# Reading a nanobody interface one change at a time: a DUF6894 domain as target

The target is a DUF6894 domain-containing protein from Rhizobium, and the sequence shown may be only one domain of it.

Target sequence: MHGPKLKRFFFHVRKGKELVRDREGALFNDVGDAITEALICAKTGRGHKGNVGSTGKAFEITDETGKLLATVPIA

The site combines helix residues V31, G32, D33, I35, T36, L39, I40 and K43 with strand residues L69 to P73 and loop residues D30, R46 and L68. Much of it is greasy, but K43 and R46 bring positive charge, and D30 and D33 bring negative charge.

The binder is a nanobody, a single antibody domain that usually binds through three loops, CDR1 to CDR3. Residues are numbered sequentially along each chain.

Starting binder: EVQLVESGGGLVQAGGSLRLSCVASGIIIRLHIMAWYRQPPGNERDWVATIMEEVPVYADSVKGRFTVSRDNAKNTLYLQMNSLEPEDTATYYCWDVNKKIWGQGTLVTVSS

Computed backbone of the complex, before any changes:
């Protein structure tokens, strides 16, 4: 087992040209775990980042350097 | 018992395509969050794609080139890989997010 060193990921919310930045982020073992959380949040409208709301939005998931890792549609 | 078995790996030239399969037993694949990971030689395992219900999400590095899908009747998860690059060389693993079970992996080698 390679140790689960937690990494911080940021869940920015994009709607068109507008981007609401997540300045706090959240800790996960890897980006896959962060993506799973984003999918659950997008599906339920709830999650660690509060109510995410209506369609037409997406999570833009980045690492600490701001590198875009994935985009998760919010239905 | 839950088992995930990957297949479809092999040697392919850059620009080529390959389809990976992950056959599941002991679970109903439609009801689980499923993912693909890859481990390049000498490197950490990297997330590739996740699918929950009908919603796929891709790592930015493979978006537009890779497609994850399921055949629920065959209880099989697929990864269609197009426009392959040498950087895609890795052992690819199927992952059941709900059960926390890995498959054994299938090696993909992309030659330049």
């Amino acid at each position: 087992m390679h140790g689960p060193k937690l990494k911080r990921f940021f869940f920015h919310v994009r709607k068109g040209k507008e981007l609401v930045r997540d300045r706090e982020g959240a800790l996960f073992n890897d980006v896959g775990d962060a993506i799973t959380e984003a999918l659950i949040c997008a599906k339920t409208g709830r999650g660690h980042k509060g109510n995410v709301g209506s369609t037409g939005k997406a999570f833009e998931i980045t690492d600490e350097t701001g590198k875009l890792l994935a985009t998760v549609p919010i239905a | 018992e839950v088992q995930l078995v990957e297949s479809g790996g092999g040697l392919v030239q850059a620009g080529g395509s390959l389809r990976l399969s992950c056959v599941a037993s002991g679970i109903i694949i439609r009801l689980h969050i499923m993912a693909w990971y890859r481990q390049p030689p000498g490197n950490e395992r990297d997330w590739v794609a996740t699918i929950m219900e009908e919603v796929p999400v891709y790592a930015d590095s493979v978006k537009g080139r890779f497609t994850v899908s399921r055949d629920n009747a065959k209880n099989t998860l697929y990864l269609q890989m197009n426009s392959l690059e040498p950087e895609d060389t890795a052992t690819y693993y199927c992952w059941d997010v709900n059960k926390k079970i890995w498959g054994q992996g299938t090696l993909v080698t992309v030659s330049s």

This design is the first incumbent. In its model, binder I33 in CDR1 rests on target I40. CDR2 supplies T50, M52, V55 and V57, which cover L39 and its neighbors, while E53 pairs with K43. From the framework, Y37 hydrogen-bonds to D30, W47 covers V31, G32, I35 and A70, and D60 sits against L68 and L69. Every structure and every binding outcome here is a computer prediction, not a measurement. Each candidate below alters the incumbent of the moment, so try to guess the outcome before reading on.

## M52F

What happens when the flexible, greasy methionine at binder position 52, in CDR2, becomes a rigid aromatic phenylalanine?

Result: computed binding goes down, and the incumbent stays. M52 packs against target L39, I40 and K43. F52 keeps L39 and K43 but loses I40, and binder D60 also loses its packing on L68. The flat ring probably fills this spot less well than the slim methionine chain.

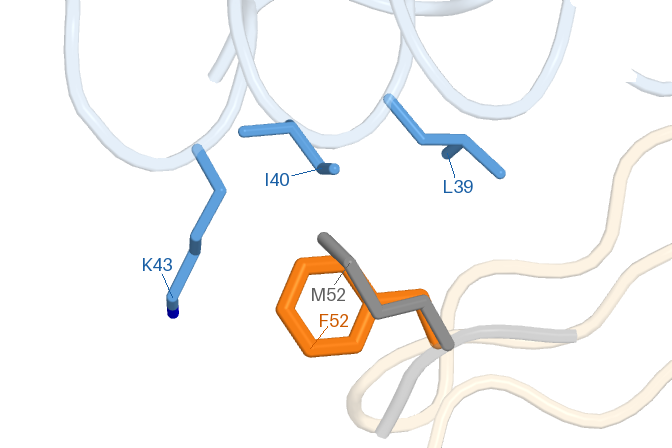
Close-up of M52F, with the old side chain in gray, the new one in orange and target residues L39, I40 and K43 in blue. These views use one predicted model apiece and draw its polar contacts as dashes; the text counts only contacts that most of the models share.

## T50N + V55E

Two CDR2 positions change together here. Can the binder take a larger polar asparagine for threonine at 50, and a charged glutamate for valine at 55?

Result: the pair is predicted to be very harmful, so the incumbent is kept. In the incumbent, T50 packs on target L39, and V55 on L39 and P73. The model of the new pair is too uncertain to read contacts from. A likely reason is that polarity and charge are poorly matched to greasy L39 and P73, though the two changes can't be judged separately.

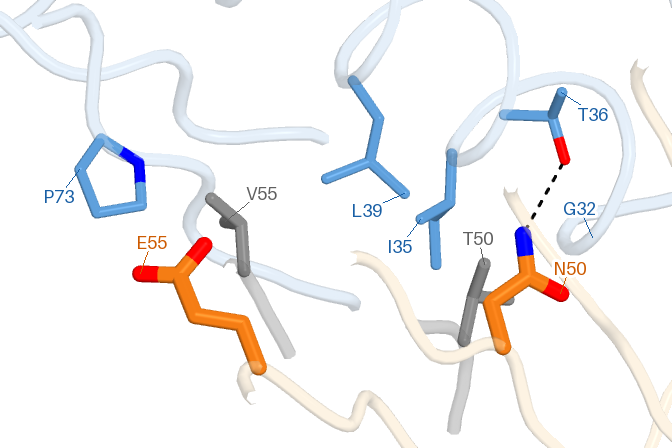
Close-up of T50N + V55E, with target residues G32, I35, T36, L39 and P73.

## M52A

Position 52 again, but now the side chain shrinks. Is alanine's single methyl group enough?

Result: predicted affinity decreases sharply, and the incumbent holds its place. A52 still touches L39, but the methionine's packing on I40 and K43 is gone. Alanine is probably too short to cover all three target residues.

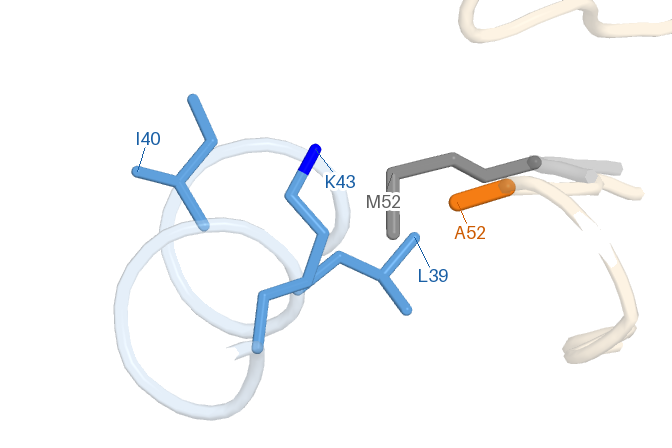
Close-up of M52A, with target residues L39, I40 and K43.

## I33G + V97G

This candidate strips two greasy side chains at once, replacing isoleucine 33 in CDR1 and valine 97 in CDR3 with glycine. Does the binder still settle in the same way?

Result: the modelled interface deteriorates badly, and the incumbent remains. The binder shifts on the target. I33's packing on I40 fades to slight contact with T36 and I40, and G97 makes only slight contact with the same two residues. In the new pose, the Y37 side chain bonds to the backbone of D33 and T50 bonds to T36. Against that, W47 loses A70, V57 loses V72, and E53 loses its salt bridge with K43. Losing greasy bulk may loosen the original fit, but the blame can't be divided between the two glycines.

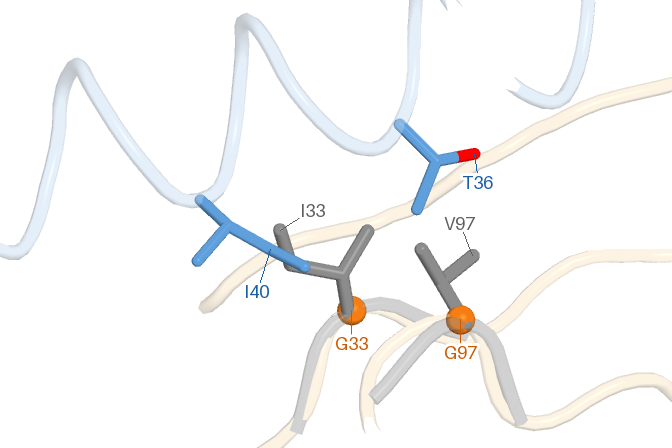
Close-up of I33G + V97G, with the old binder laid onto the new pose and target residues T36 and I40 drawn.

## R30E + E54D

What if arginine 30 in CDR1 reverses its charge to glutamate, while glutamate 54 in CDR2 becomes the shorter, equally acidic aspartate?

Result: this pair is predicted to boost binding, and it becomes the new incumbent. Neither position holds a steady target contact before or after, so the contacts don't explain the gain. The target carries more basic than acidic residues, so a more negative binder might be favored at a distance, but that is only a possibility. Nothing here shows which change matters.

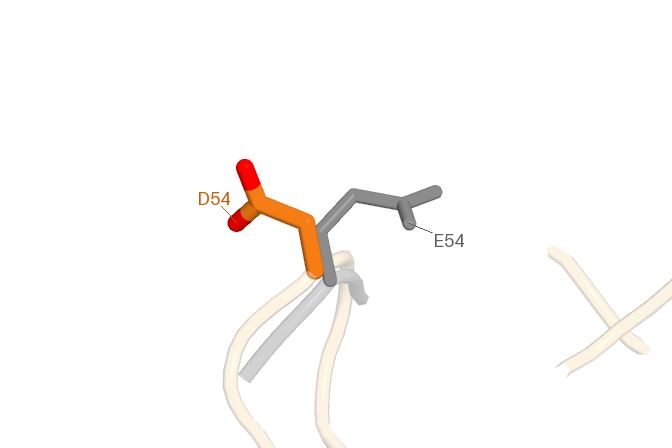
Close-up of E54D from the R30E + E54D candidate, with no target residue near enough to be drawn.

## V57I

With E30 and D54 now in place, attention turns to valine 57 in CDR2. Does one extra carbon, as isoleucine, add useful grease?

Result: computed binding goes down, and the incumbent is unchanged. I57 packs on the same target residues as V57 did: I35, L39 and V72. Nearby, however, the backbone-to-backbone hydrogen bond between binder D60 and target L69 disappears. The added bulk may be slightly too much for a snug spot.

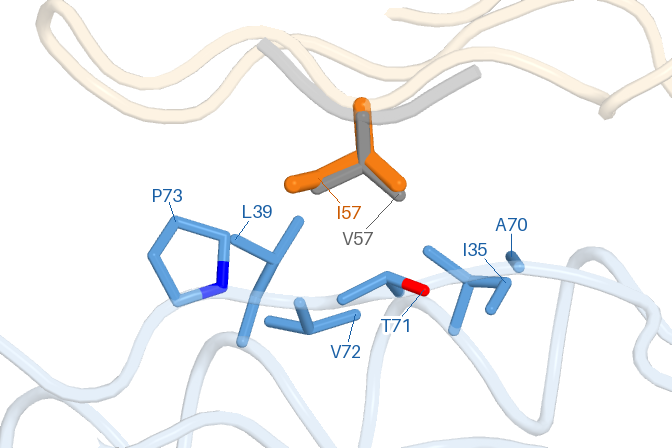
Close-up of V57I, with target residues I35, L39, A70, T71, V72 and P73.

## Y58E

Tyrosine 58, at the end of CDR2, is large and aromatic. How does the binder fare with a smaller, negatively charged glutamate there?

Result: the modelled interface improves, and this candidate becomes the incumbent, carrying E30, D54 and E58. Y58 grazes target L69 and A70, while E58 grazes only A70. The gain therefore doesn't come from added contact, and the contacts leave its cause open.

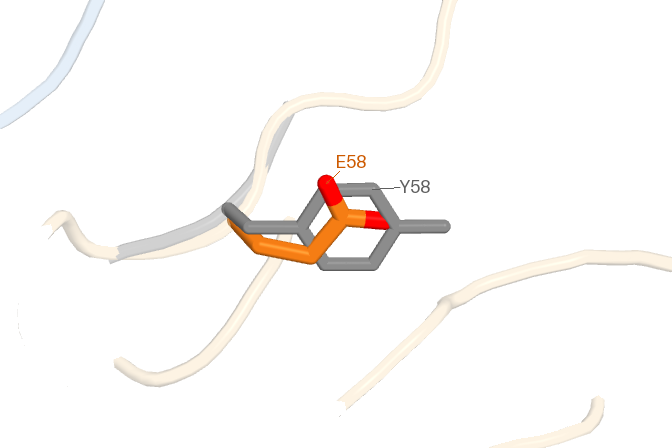
Close-up of Y58E, with no target residue near enough to be drawn.

## M52G + V97L

Could a larger greasy residue in CDR3, leucine for valine at 97, make up for removing the whole side chain at 52 with glycine?

Result: the combination is predicted to be harmful, and the incumbent stands. L97 does gain packing on T36, where V97 made only slight contact. But G52 merely grazes L39 and K43 and loses I40. Binder I33 also loses I40, and E53 loses both its packing on K43 and its salt bridge. The new contact at 97 apparently doesn't repay these losses, although the two changes aren't tested apart.

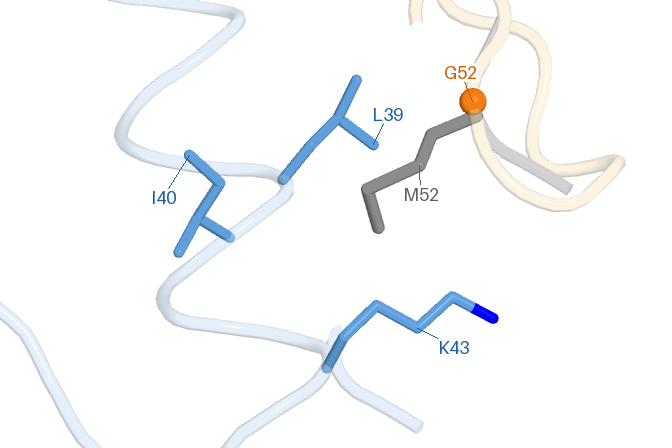
Close-up of M52G from the M52G + V97L candidate, with target residues L39, I40 and K43.

## D54Y

Aspartate 54 arrived with an earlier candidate. What does swapping this small acid for a big aromatic tyrosine do?

Result: predicted binding is about the same, so the incumbent is retained. Neither D54 nor Y54 holds a steady target contact. A side chain that doesn't settle on the target has little chance to help or hurt directly, which may be why the swap is neutral.

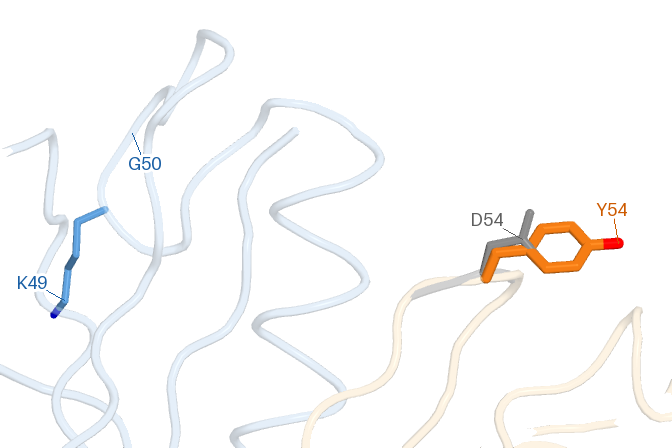
Close-up of D54Y, with target residues K49 and G50.

## V97H

Here valine 97 in CDR3 changes alone, to histidine, which is larger, polar and aromatic. Will it find something to hold?

Result: the change is predicted to be harmless but no better, and the incumbent continues. H97 packs on target T36, which V97 only grazed, and binder I33 gains packing on T36 too. More contact brings no clear predicted gain, perhaps because these touches at the edge add little.

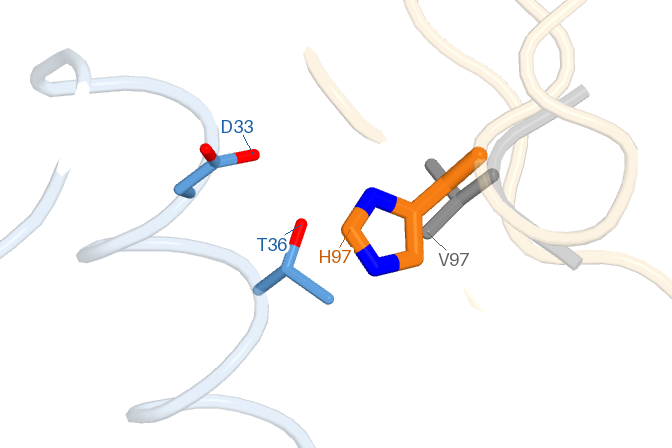
Close-up of V97H, with target residues D33 and T36.

## P56W + E58D

Can CDR2 accept a bulky tryptophan in place of rigid proline 56, together with a one-carbon trim from glutamate to aspartate at 58?

Result: predicted affinity falls steeply, and the incumbent is kept. W56 gains no steady contact of its own, and D58 only grazes L69 and A70. The damage appears next door: V55 loses L39 and P73, and E53 loses its packing on K43. Tryptophan's bulk may disturb the loop, but the pairing leaves that unproven.

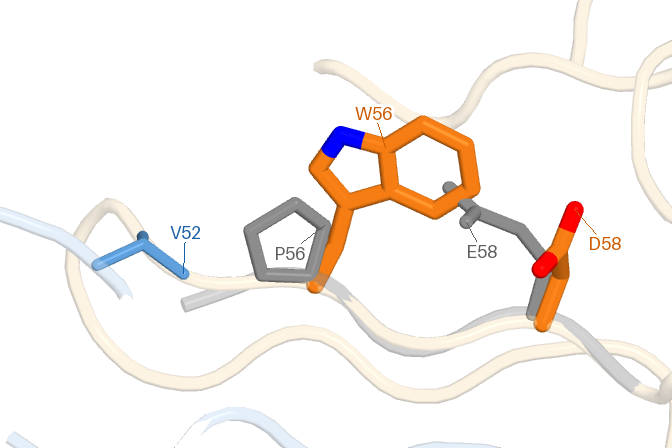
Close-up of P56W + E58D, with target residue V52.

## E58P

At position 58, does the acid itself matter, or will an uncharged, rigid proline serve?

Result: computed binding barely moves, and the incumbent stays. E58 grazes A70, and P58 grazes L69 and A70. Since proline does about as well, a negative charge doesn't seem essential here. Losing the original tyrosine may matter more than gaining an acid.

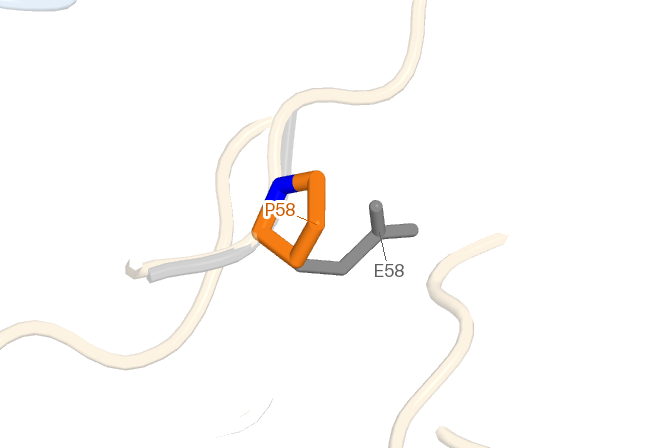
Close-up of E58P, with no target residue near enough to be drawn.

## D54S

Position 54 returns with serine, which is small and polar but uncharged. Is the charge missed?

Result: the change is predicted to be neutral, and the incumbent is unchanged. As before, neither side chain holds a steady target contact, so it is unsurprising that losing the charge has no clear effect.

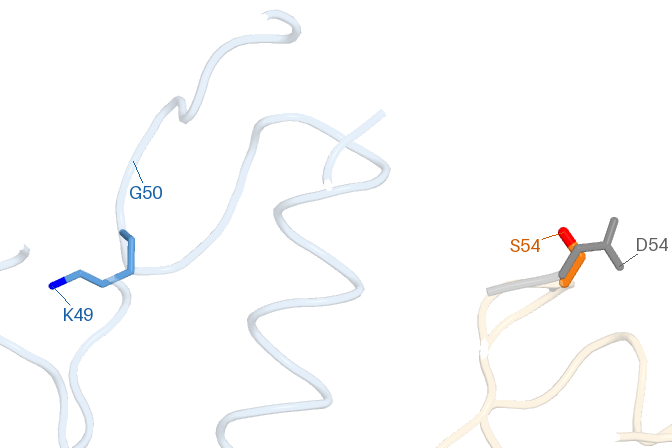
Close-up of D54S, with target residues K49 and G50.

## I33R + P56E

Two charges enter at once: a long, positive arginine for isoleucine 33 in CDR1, and a negative glutamate for proline 56 in CDR2. Can the interface absorb them?

Result: the pair is predicted to diminish binding, and the incumbent remains. R33 still packs on I40, as I33 did, and E56 has no steady target contact. V55, however, loses its packing on P73. Placing a charge against greasy I40 is probably unfavorable, but glutamate 56 may share the blame.

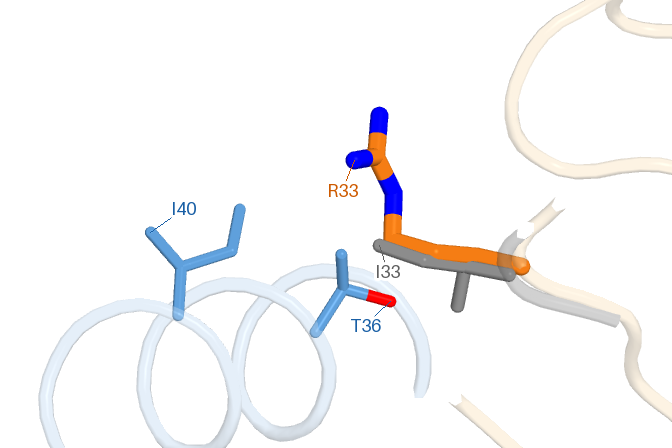
Close-up of I33R from the I33R + P56E candidate, with target residues T36 and I40.

## D54L

Would a greasy leucine at position 54 find a partner on the target?

Result: predicted binding stays level, and so does the incumbent. L54 makes no steady contact, just like D54. Grease seems to help only where it has a surface to cover.

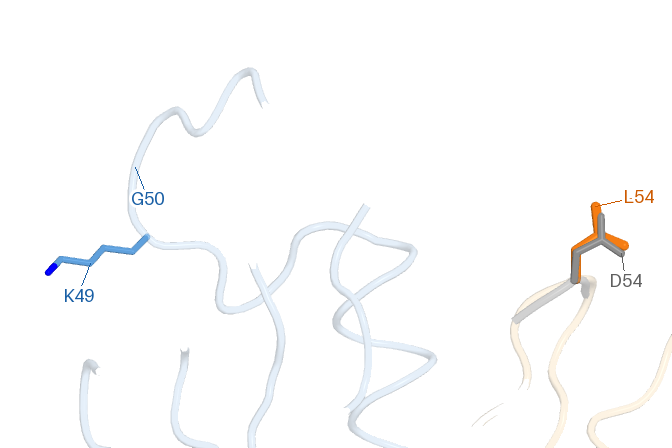
Close-up of D54L, with target residues K49 and G50.

## V57L

Leucine is also one carbon larger than valine, but it branches farther from the backbone than isoleucine does. Does that suit position 57?

Result: the modelled interface deteriorates strongly, and the incumbent holds. L57 keeps I35 and V72 but loses L39, and neighboring V55 loses P73. The longer side chain probably fits this spot poorly.

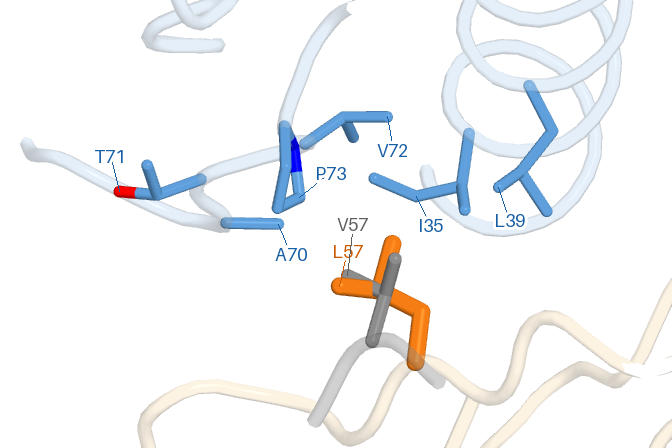
Close-up of V57L, with target residues I35, L39, A70, T71, V72 and P73.

## I33V + E53D

Both changes here trim one carbon and keep the chemistry: isoleucine to valine at 33 in CDR1, and glutamate to aspartate at 53 in CDR2. Is gentle shortening tolerated?

Result: the pair is predicted to be harmless, with no clear gain, so the incumbent stays. V33 gives up I40 and only grazes T36. D53 keeps both the packing and the salt bridge with K43, since it still carries the negative charge. That preserved pairing may help the candidate hold level.

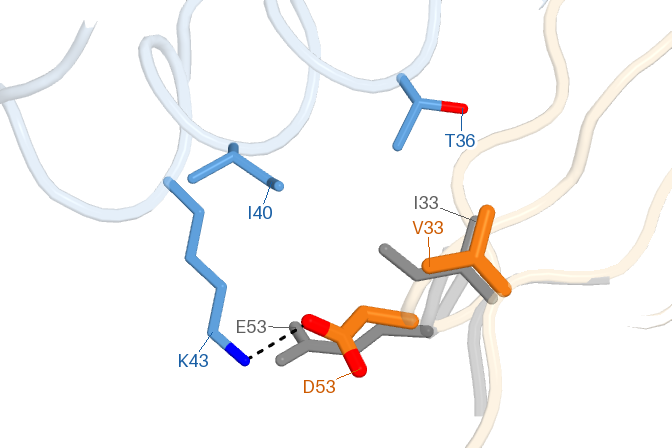
Close-up of I33V + E53D, with target residues T36, I40 and K43.

## P56V + V57A

What if proline 56 becomes a more flexible valine, while valine 57 next to it shrinks to alanine?

Result: computed binding goes down, and the incumbent is not replaced. V56 gains a slight touch on P73, but A57 packs only on L39, losing I35 and V72. Alanine is probably too small to span the patch that V57 covers, though the change at 56 may contribute.

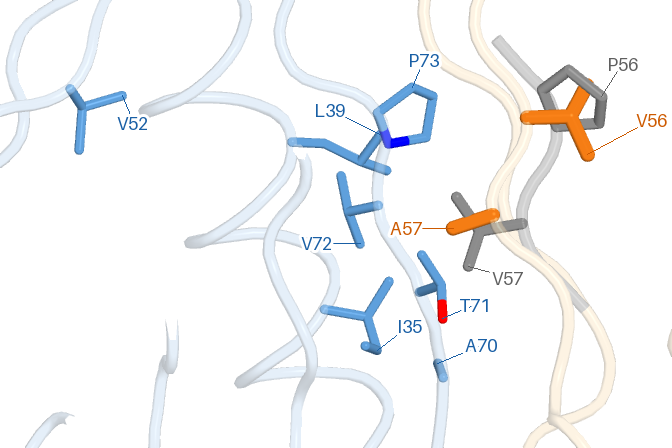
Close-up of P56V + V57A, with target residues I35, L39, V52, A70, T71, V72 and P73.

## The best design

The overall best is the incumbent carrying R30E, E54D and Y58E. Its predicted binding is far better than the starting design's, yet the main modelled contacts are the same. The improvement comes from positions outside that core, and the contacts don't explain it.

Final binder: EVQLVESGGGLVQAGGSLRLSCVASGIIIELHIMAWYRQPPGNERDWVATIMEDVPVEADSVKGRFTVSRDNAKNTLYLQMNSLEPEDTATYYCWDVNKKIWGQGTLVTVSS

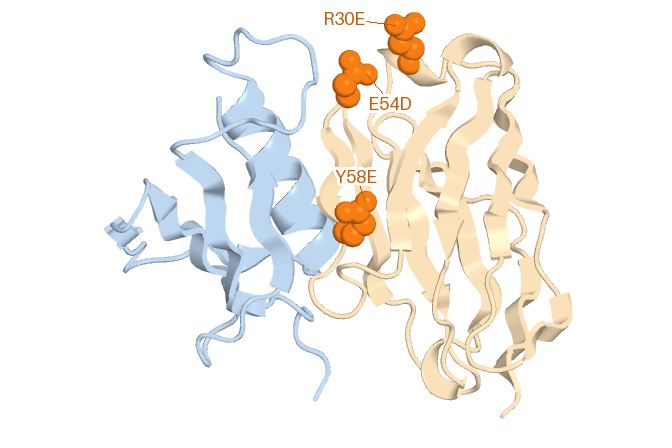
The whole final complex, with the target in pale blue, the binder in pale orange and the side chains that differ from the start as orange spheres.

## What this target wants from a binder

The predictions favor keeping a closely fitted greasy core in CDR2. Position 52 wants methionine, long and flexible enough to reach L39, I40 and K43: phenylalanine and alanine each do worse alone, and glycine does worse alongside a second change. Position 57 wants valine. Isoleucine and leucine are both unfavorable, and alanine also loses ground, though with a change beside it. T50 and V55 complete this patch, and making both more polar is predicted to be very costly.

Position 53 wants a negative charge facing K43, and aspartate seems to serve as well as glutamate. Position 33 appears to suit a medium-sized greasy side chain. Valine is tolerated there, while glycine and arginine appear only in losing pairs. Y37, W47 and D60 also hold the modelled interface, but they are never changed, so their needs remain untested.

Around this core there is more freedom. Position 54 accepts acidic, polar, greasy or aromatic residues with little predicted effect. At 58, glutamate is favored over tyrosine, and proline matches it. At 97, histidine is neutral despite its added contact. Glutamate at 30 belongs to a helpful pair, but its own share is unknown. Proline 56 is best left alone for now, since every candidate that replaces it does worse, always with another change present.

The predictions therefore advise against resizing the side chains at 52 and 57, putting charge against the greasy patch, or counting new contacts as proof of better binding.